# Editing a nanobody against a Sphingomonas STAS/SEC14 protein

The starting design is a 117-residue nanobody that does not settle into any reliable modelled position on its target, a STAS/SEC14 domain-containing protein from Sphingomonas. All structures and binding outcomes here are computed predictions, not measurements.

Target (possibly one domain of the protein): MTLIPIADDPAFAAGIDPATRRLDFALFGHWDLPTVTRFETAIRATVARLPSLGIRPGDQVALFDTTRFTVQSPDVLAALGRIASDPRVTSRRIALVLASALLRMQAKRAMPHLAFFDSRDAALGWLAGNEPPPA

Starting design: QVQLVESGGGLVQAGDSLRLSCAASGRTSDLVSMGWFRQAPGKERERVASIFWGTDYTDYADSVKGRFTISRDNAKRTLYLQMNTLKPEDTAVYYCAARDDRFGSYWGQGTQVTVSS

Predicted starting complex, target first:
Amino acid sequence: MTLIPIADDPAFAAGIDPATRRLDFALFGHWDLPTVTRFETAIRATVARLPSLGIRPGDQVALFDTTRFTVQSPDVLAALGRIASDPRVTSRRIALVLASALLRMQAKRAMPHLAFFDSRDAALGWLAGNEPPPA
Amino acid sequence: QVQLVESGGGLVQAGDSLRLSCAASGRTSDLVSMGWFRQAPGKERERVASIFWGTDYTDYADSVKGRFTISRDNAKRTLYLQMNTLKPEDTAVYYCAARDDRFGSYWGQGTQVTVSS
């Protein structure tokens, strides 16, 4: 039942919970573009691990904990938006957990197709079901 | 609720070895990874090595591969970094870090490693 860690970086962490077929990511601080590049590599590595765990790529859900992620520059948000739309790493459902109204506004402009939550528990509940994302 | 204390830093000559230790205490049962990070003056903190609890997986920065070895002693709740063939560019404050199963982060106070040419 334990999270399998995949990546550990000063700016982010990544892991897999195989019991719920869920990728977990946590993002920290203020990023530059090289950090986004390392993050994309970590996402690809995390997705690449799924077959060894009996999970077909694309069948998984993803949780991004951005509660310790600060306001980002437009360039970083644009780069994150491109990753969020990449079909090679996409998930069946993608939930972002945010603590900042300002970051939520930035994220909604850059990635309007993702589901946004104020708490991890709400996000996990939605990821486990088939209900539409909250407004 | 997790405390990390580093030790083993010091001043050495290029080519020497050092072994860093990090003692973990408190609520350590939820940790999923531990690692070593370093920060040289005027530079950003960078990852040196990580060890993941649920697997035998270790990972290293390219700049230290083949020279540094991360290991752990679960009975003593201690993380080690064996640093061989030290170079002046390895000079930095070395931090032990841990992450729990919700990716909460815990950091030690750091231990200075200085490598003179």

Numbering is sequential along each chain, not by an antibody scheme. Each step edits the reference, the best design so far.

## Step 1: S105W

Problem: What happens when the binder's small Ser105, in CDR3, becomes a bulky tryptophan?

Solution: The variant is predicted to bind worse. Neither version docks reliably, so contacts cannot explain why.

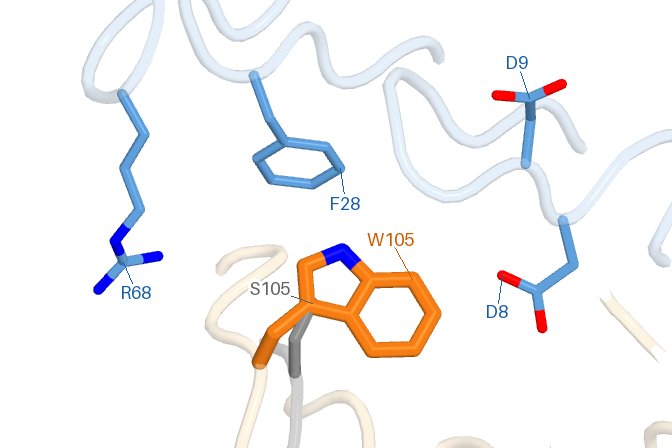
S105W near target Asp8, Asp9, Phe28 and Arg68, with the old side chain gray, the new one orange and target residues blue. Each close-up shows one of several predicted models, with close polar atoms joined by dashes; the text goes by what most predictions agree on, which may be fewer bonds.

## Step 2: F52E

Problem: How does the binder fare with a negative charge replacing aromatic Phe52 in CDR2?

Solution: It is expected to be a weaker binder. Its placement remains uncertain, so no particular contact can be blamed.

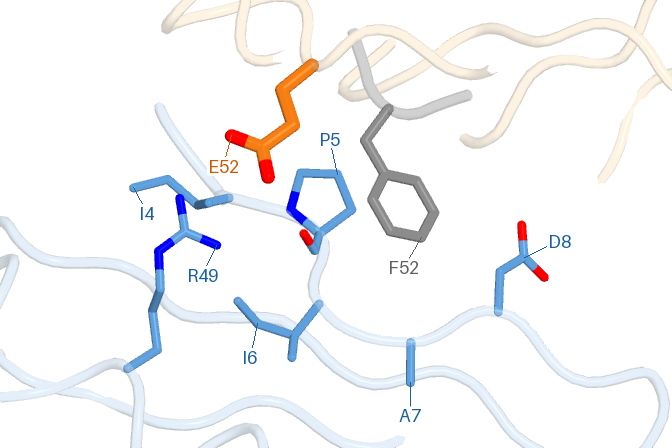
F52E with target Pro5, Ile6, Ala7 and Asp8.

## Step 3: D101I

Problem: What if the binder's acidic Asp101, in CDR3, becomes hydrophobic isoleucine?

Solution: This design is predicted to bind worse. The added nonpolar surface brings no dependable docking.

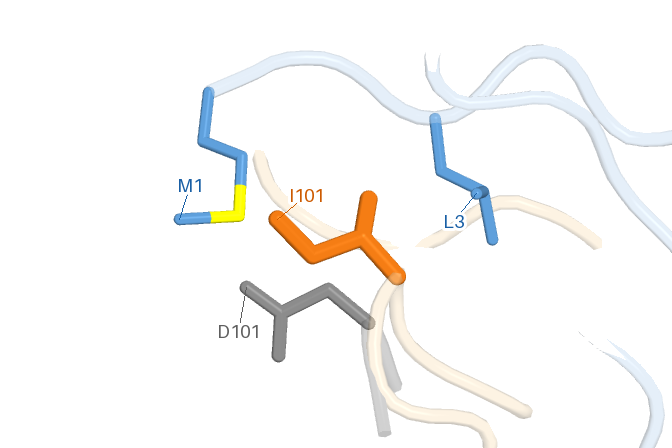
D101I with target Met1 and Leu3.

## Step 4: R99Q

Problem: Glutamine is polar but uncharged. How does it compare with the binder's Arg99 in CDR3?

Solution: A weaker binder is expected. Charge and length both change, and without a settled interface their effects cannot be traced.

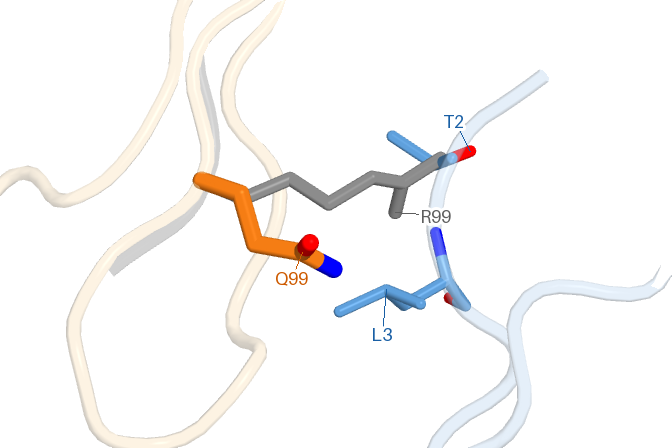
R99Q, the old binder laid onto the new pose, with target Thr2 and Leu3.

## Step 5: R99L

Problem: What about nonpolar leucine at the same position?

Solution: It too is predicted to bind worse, with docking still unresolved. Both replacements remove a positive charge, which may matter.

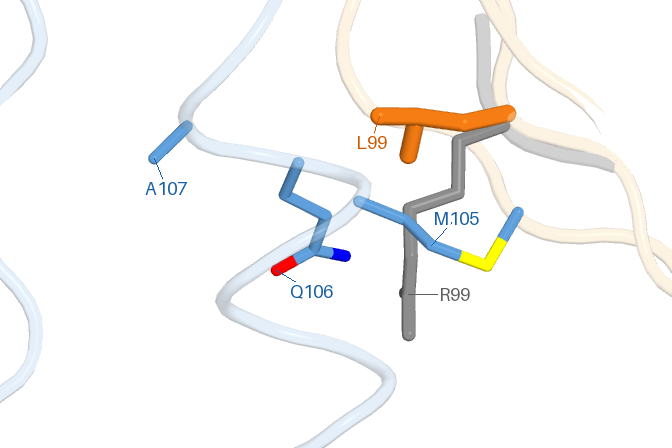
R99L, the old binder laid onto the new pose, with target Met105, Gln106 and Ala107.

## Step 6: R102L

Problem: How does leucine fare in place of another CDR3 arginine, the binder's Arg102?

Solution: The result is expected to be a weaker binder. There are no trustworthy contacts to compare, and the starting design remains the reference.

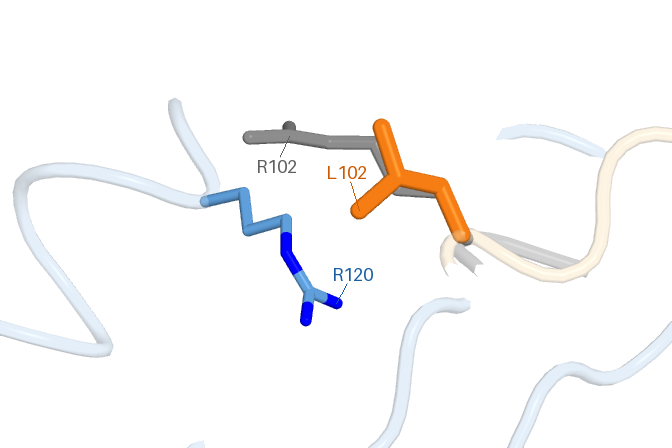
R102L with target Arg120.

## Step 7: W53L

Problem: What follows when the binder's large Trp53, in CDR2, shrinks to leucine?

Solution: The variant is predicted to bind better and becomes the reference. The nanobody now takes up a credible position, although Leu53 has no lasting contact with the target. Perhaps the tryptophan obstructed this arrangement or favored another loop shape.

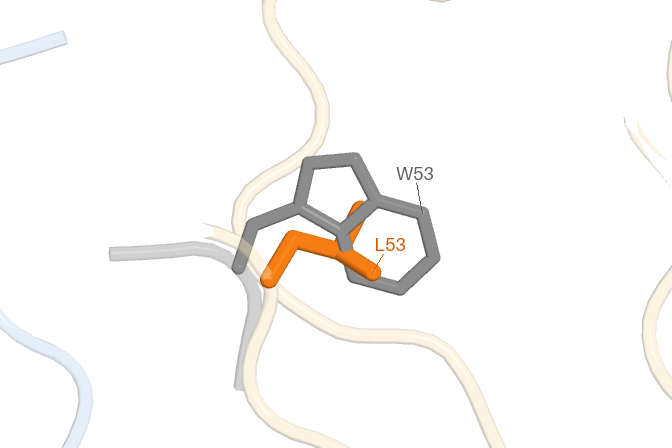
W53L, with no target residue close enough to draw.

## Step 8: V32I

Problem: What does one extra carbon do at the binder's Val32, in CDR1?

Solution: It gives what is expected to be a stronger binder, and Ile32 is carried forward. Both side chains rest against target Pro5, on a strand. The longer isoleucine plausibly covers that nonpolar ring more fully.

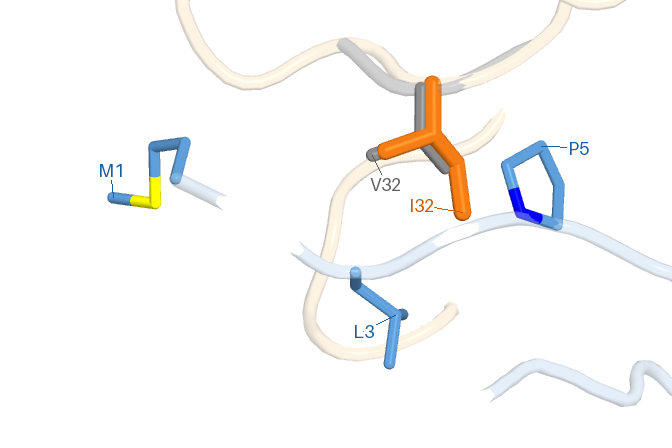
V32I with target Met1, Leu3 and Pro5.

## Step 9: F52Y

Problem: What if the binder's Phe52, in CDR2, gains a hydroxyl group?

Solution: The design is predicted to bind worse. Phenylalanine lies against target Pro5 and Ile6, whereas tyrosine keeps only Pro5. Together with F52E, this suggests that polar groups fit poorly here. Phe52 stays.

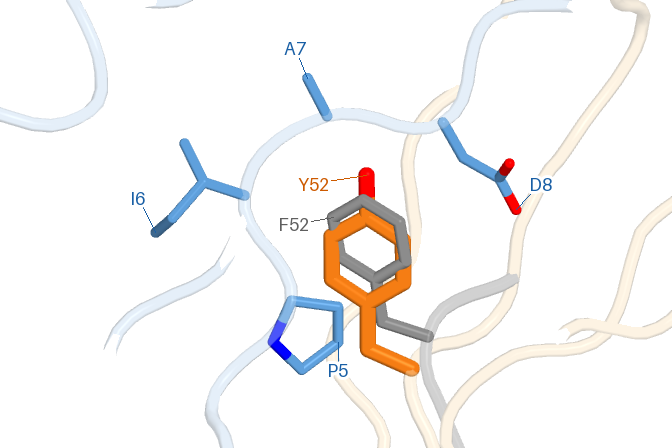
F52Y with target Pro5, Ile6, Ala7 and Asp8.

## Step 10: M34L and G104T

Problem: How does the binder respond when Met34 in CDR1 becomes leucine and Gly104 in CDR3 becomes threonine?

Solution: It is expected to be a far stronger binder, and both edits enter the reference. Their own contacts are modest: Leu34 grazes target Asp8, where methionine had no consistent partner, and Thr104 brushes target Arg68 much as glycine did.

The larger change surrounds target Asp8. The binder's Ser33 loses its hydrogen bond to it, while Ser50 gains one and nestles against it. The binder's framework residue Arg47 also gains a hydrogen bond to the Asp8 backbone. This rearrangement may explain the gain, but neither edit can be credited alone.

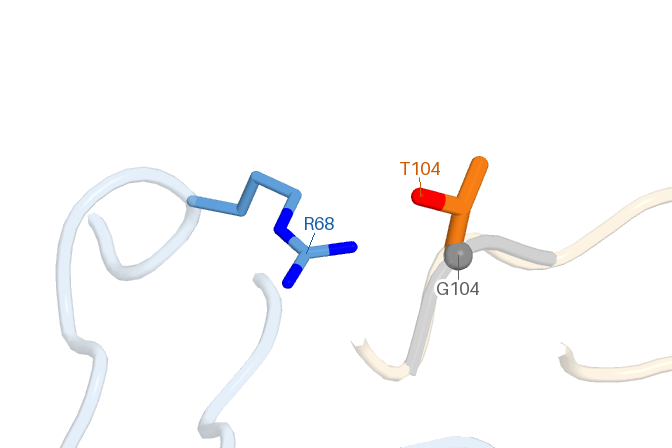
G104T with target Arg68.

## Step 11: G54P

Problem: What happens when the binder's flexible Gly54, in CDR2, becomes rigid proline?

Solution: The variant is predicted to bind better and is the new reference. Neither residue consistently touches the target, and binder Ser50 loses its packing against target Asp8 while keeping the hydrogen bond. Contacts do not explain the gain, though proline may steady the loop in a useful shape.

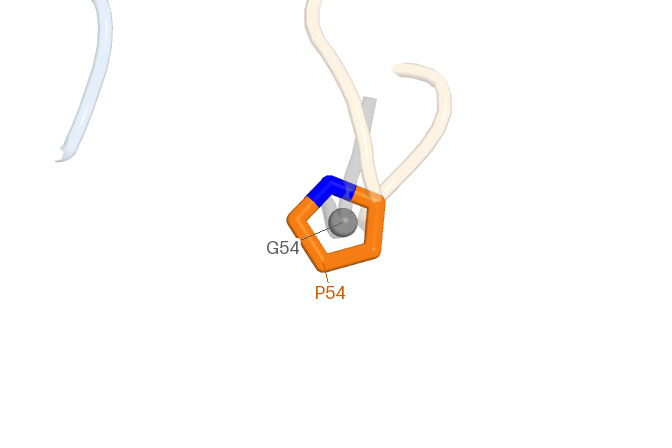
G54P, with no target residue close enough to draw.

## Step 12: S50P

Problem: How does proline fare at the binder's Ser50, also in CDR2?

Solution: A far weaker binder is expected. Serine hydrogen-bonds to target Asp8, but proline has no donor and only skims it. The binder's Arg47 also stops packing against Asp8.

In exchange, binder Ser33 regains its hydrogen bond to Asp8, binder Arg99 leans against that residue, and binder Glu44 moves away from the like-charged target Asp32. These apparently cannot offset the lost hydroxyl or possible backbone strain. Ser50 stays.

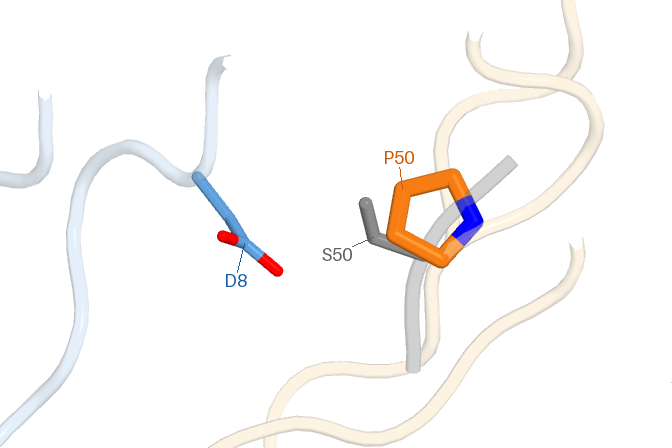
S50P with target Asp8.

## Step 13: S105N

Problem: What if the binder's Ser105, in CDR3, becomes the somewhat larger asparagine?

Solution: The design is predicted to bind worse, so serine remains. Asparagine presses against target Phe28, which serine only brushes, but more contact need not be favorable. Since tryptophan also lost ground, this position may prefer a small side chain.

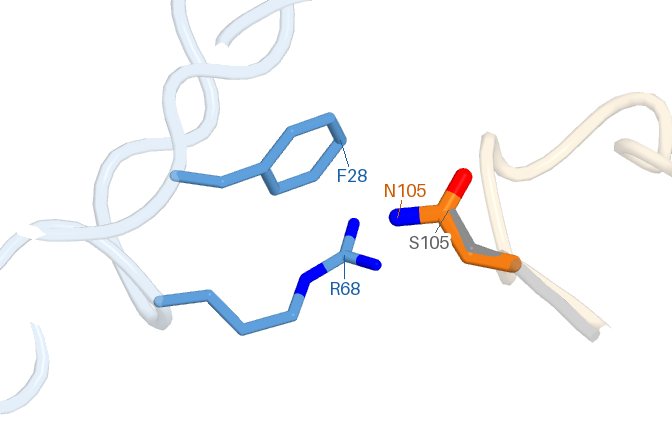
S105N with target Phe28 and Arg68.

## Step 14: F103A

Problem: What is the effect of trimming the binder's Phe103, in CDR3, to alanine?

Solution: The variant is predicted to bind far worse and no longer docks reliably. In the reference, Phe103 sits against target Leu3 and the strand residues Ala13, Ala14, Asp24, Phe25 and Ala26, while its backbone hydrogen-bonds to target Arg68. A methyl group cannot cover this largely nonpolar patch, so the ring is probably an anchor.

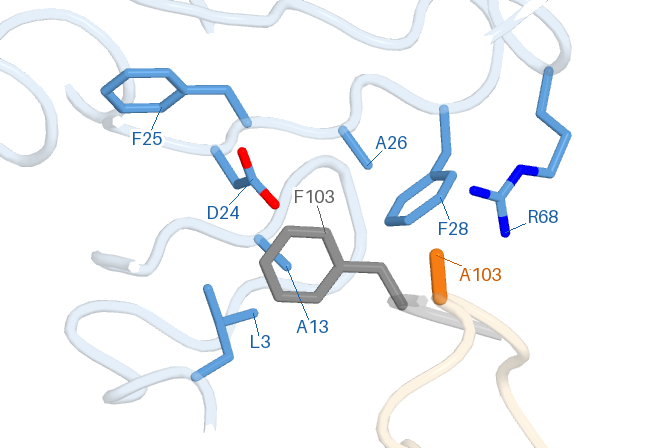
F103A, laid onto the earlier design's pose, with target Leu3, Ala13, Asp24, Phe25, Ala26 and Arg68.

## Step 15: F52Y

Problem: How does tyrosine at the binder's position 52 fare now that Leu34, Pro54 and Thr104 are present?

Solution: This time it is expected to be a far weaker binder, and its placement becomes uncertain. Phe52 now lies along target Pro5, Ala7 and Asp8. An added hydroxyl might crowd that strand or be buried without a partner. The same edit can evidently cost more in a different background.

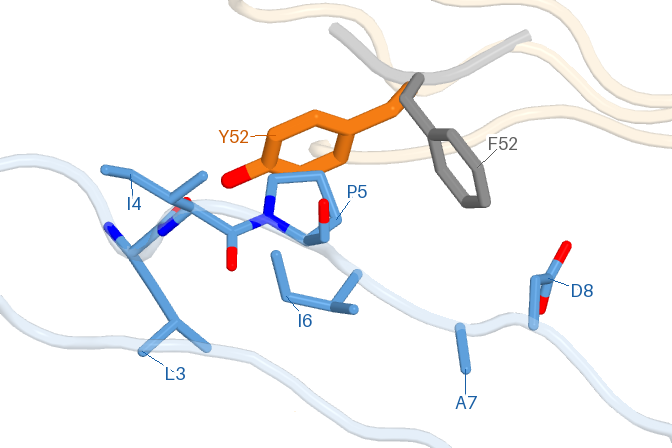
F52Y, laid onto the earlier design's pose, with target Pro5, Ile6, Ala7 and Asp8.

## Step 16: S33R

Problem: What happens when the binder's Ser33, in CDR1, becomes a long, positive arginine?

Solution: The design is predicted to bind far worse, with no dependable docking. Serine only lightly touches target Asp8. An opposite charge might seem suitable, but arginine may not fit among the binder residues already surrounding that aspartate.

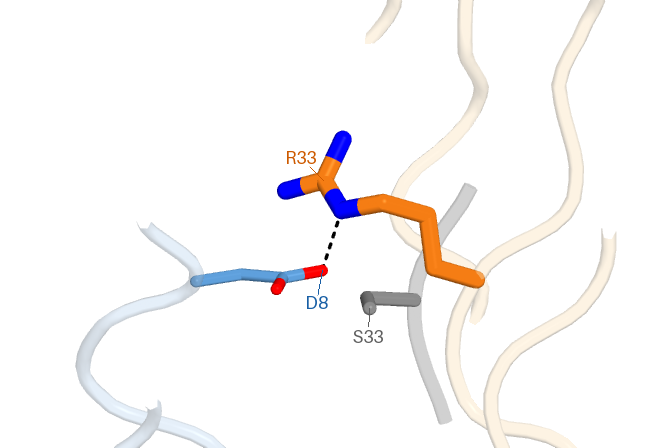
S33R with target Asp8.

## Step 17: R99Y

Problem: How does aromatic tyrosine compare with the binder's Arg99 in CDR3?

Solution: It is expected to make a far weaker binder, and the docked arrangement is lost. Arg99 forms a salt bridge with target Asp8, hydrogen-bonds to the backbones of target Asp9 and Phe12, and rests against Ala13 and Phe28. Tyrosine, like glutamine and leucine, lacks arginine's combination of positive charge, reach and multiple donors, which likely explains why all three fall short.

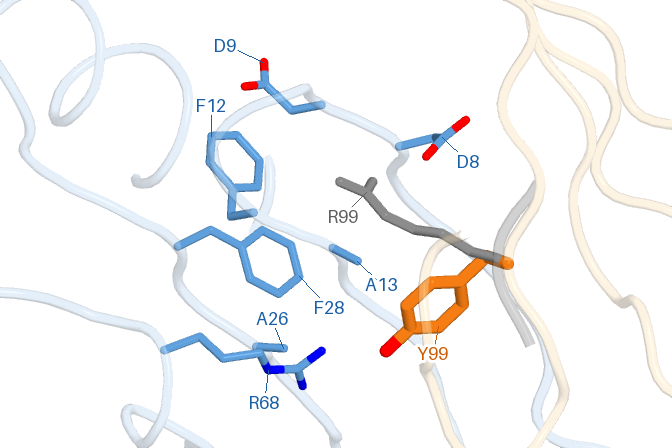
R99Y, laid onto the earlier design's pose, with target Asp8, Asp9, Phe12, Ala13 and Phe28.

## Step 18: S33G

Problem: What if the binder's Ser33 loses its side chain altogether?

Solution: The glycine variant is predicted to bind far worse and finds no settled position. Losing a glancing contact with target Asp8 hardly explains so much. Since both larger and smaller replacements fare badly, serine may help shape CDR1 while fitting a tight space.

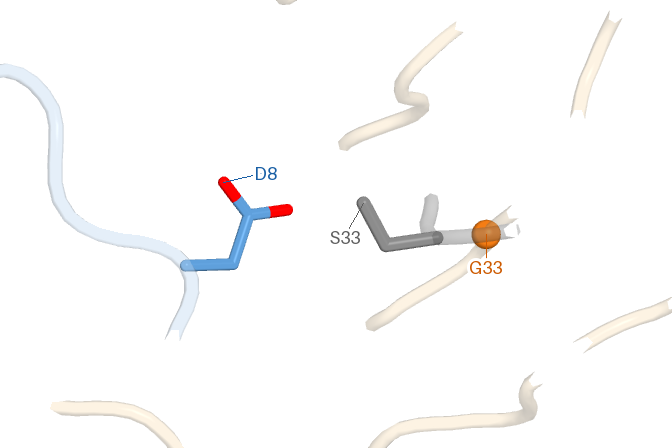
S33G with target Asp8.

## The resulting design

The best design is the reference from step 11, carrying V32I, M34L, W53L, G54P and G104T. It is predicted to bind far better than the start, with a confidently modelled interface.

Final sequence: QVQLVESGGGLVQAGDSLRLSCAASGRTSDLISLGWFRQAPGKERERVASIFLPTDYTDYADSVKGRFTISRDNAKRTLYLQMNTLKPEDTAVYYCAARDDRFTSYWGQGTQVTVSS

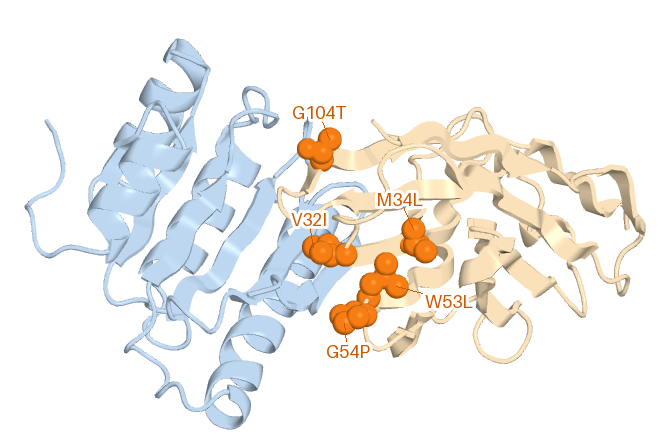
The final complex, with the target pale blue, the binder pale orange and side chains that differ from the start as orange spheres.

## What the target wants

The predictions favor a binder that surrounds target Asp8 with polar partners: Arg99 for the salt bridge and nearby backbone hydrogen bonds, Ser50 for its hydroxyl, and framework Arg47 for the Asp8 backbone.

They also favor nonpolar cover nearby. Binder Phe103 supplies a large ring for the patch around target Ala13 and Ala26, while binder Ile32 and Phe52 meet target Pro5. Framework Phe37 rests against target Pro10, though no edit tests it.

Away from the main contacts, the predictions prefer binder Leu53 and Pro54, the Leu34 and Thr104 pair, and serine at 33 and 105. They disfavor polar groups at 52, proline at 50, a small residue at 103 and loss of Arg99.

Like charges remain close between binder Glu44 and target Asp32, and between binder Arg102 and target Arg120. Removing them is not automatically helpful: Arg102 also packs against Arg120, and R102L is predicted to bind worse in the starting design.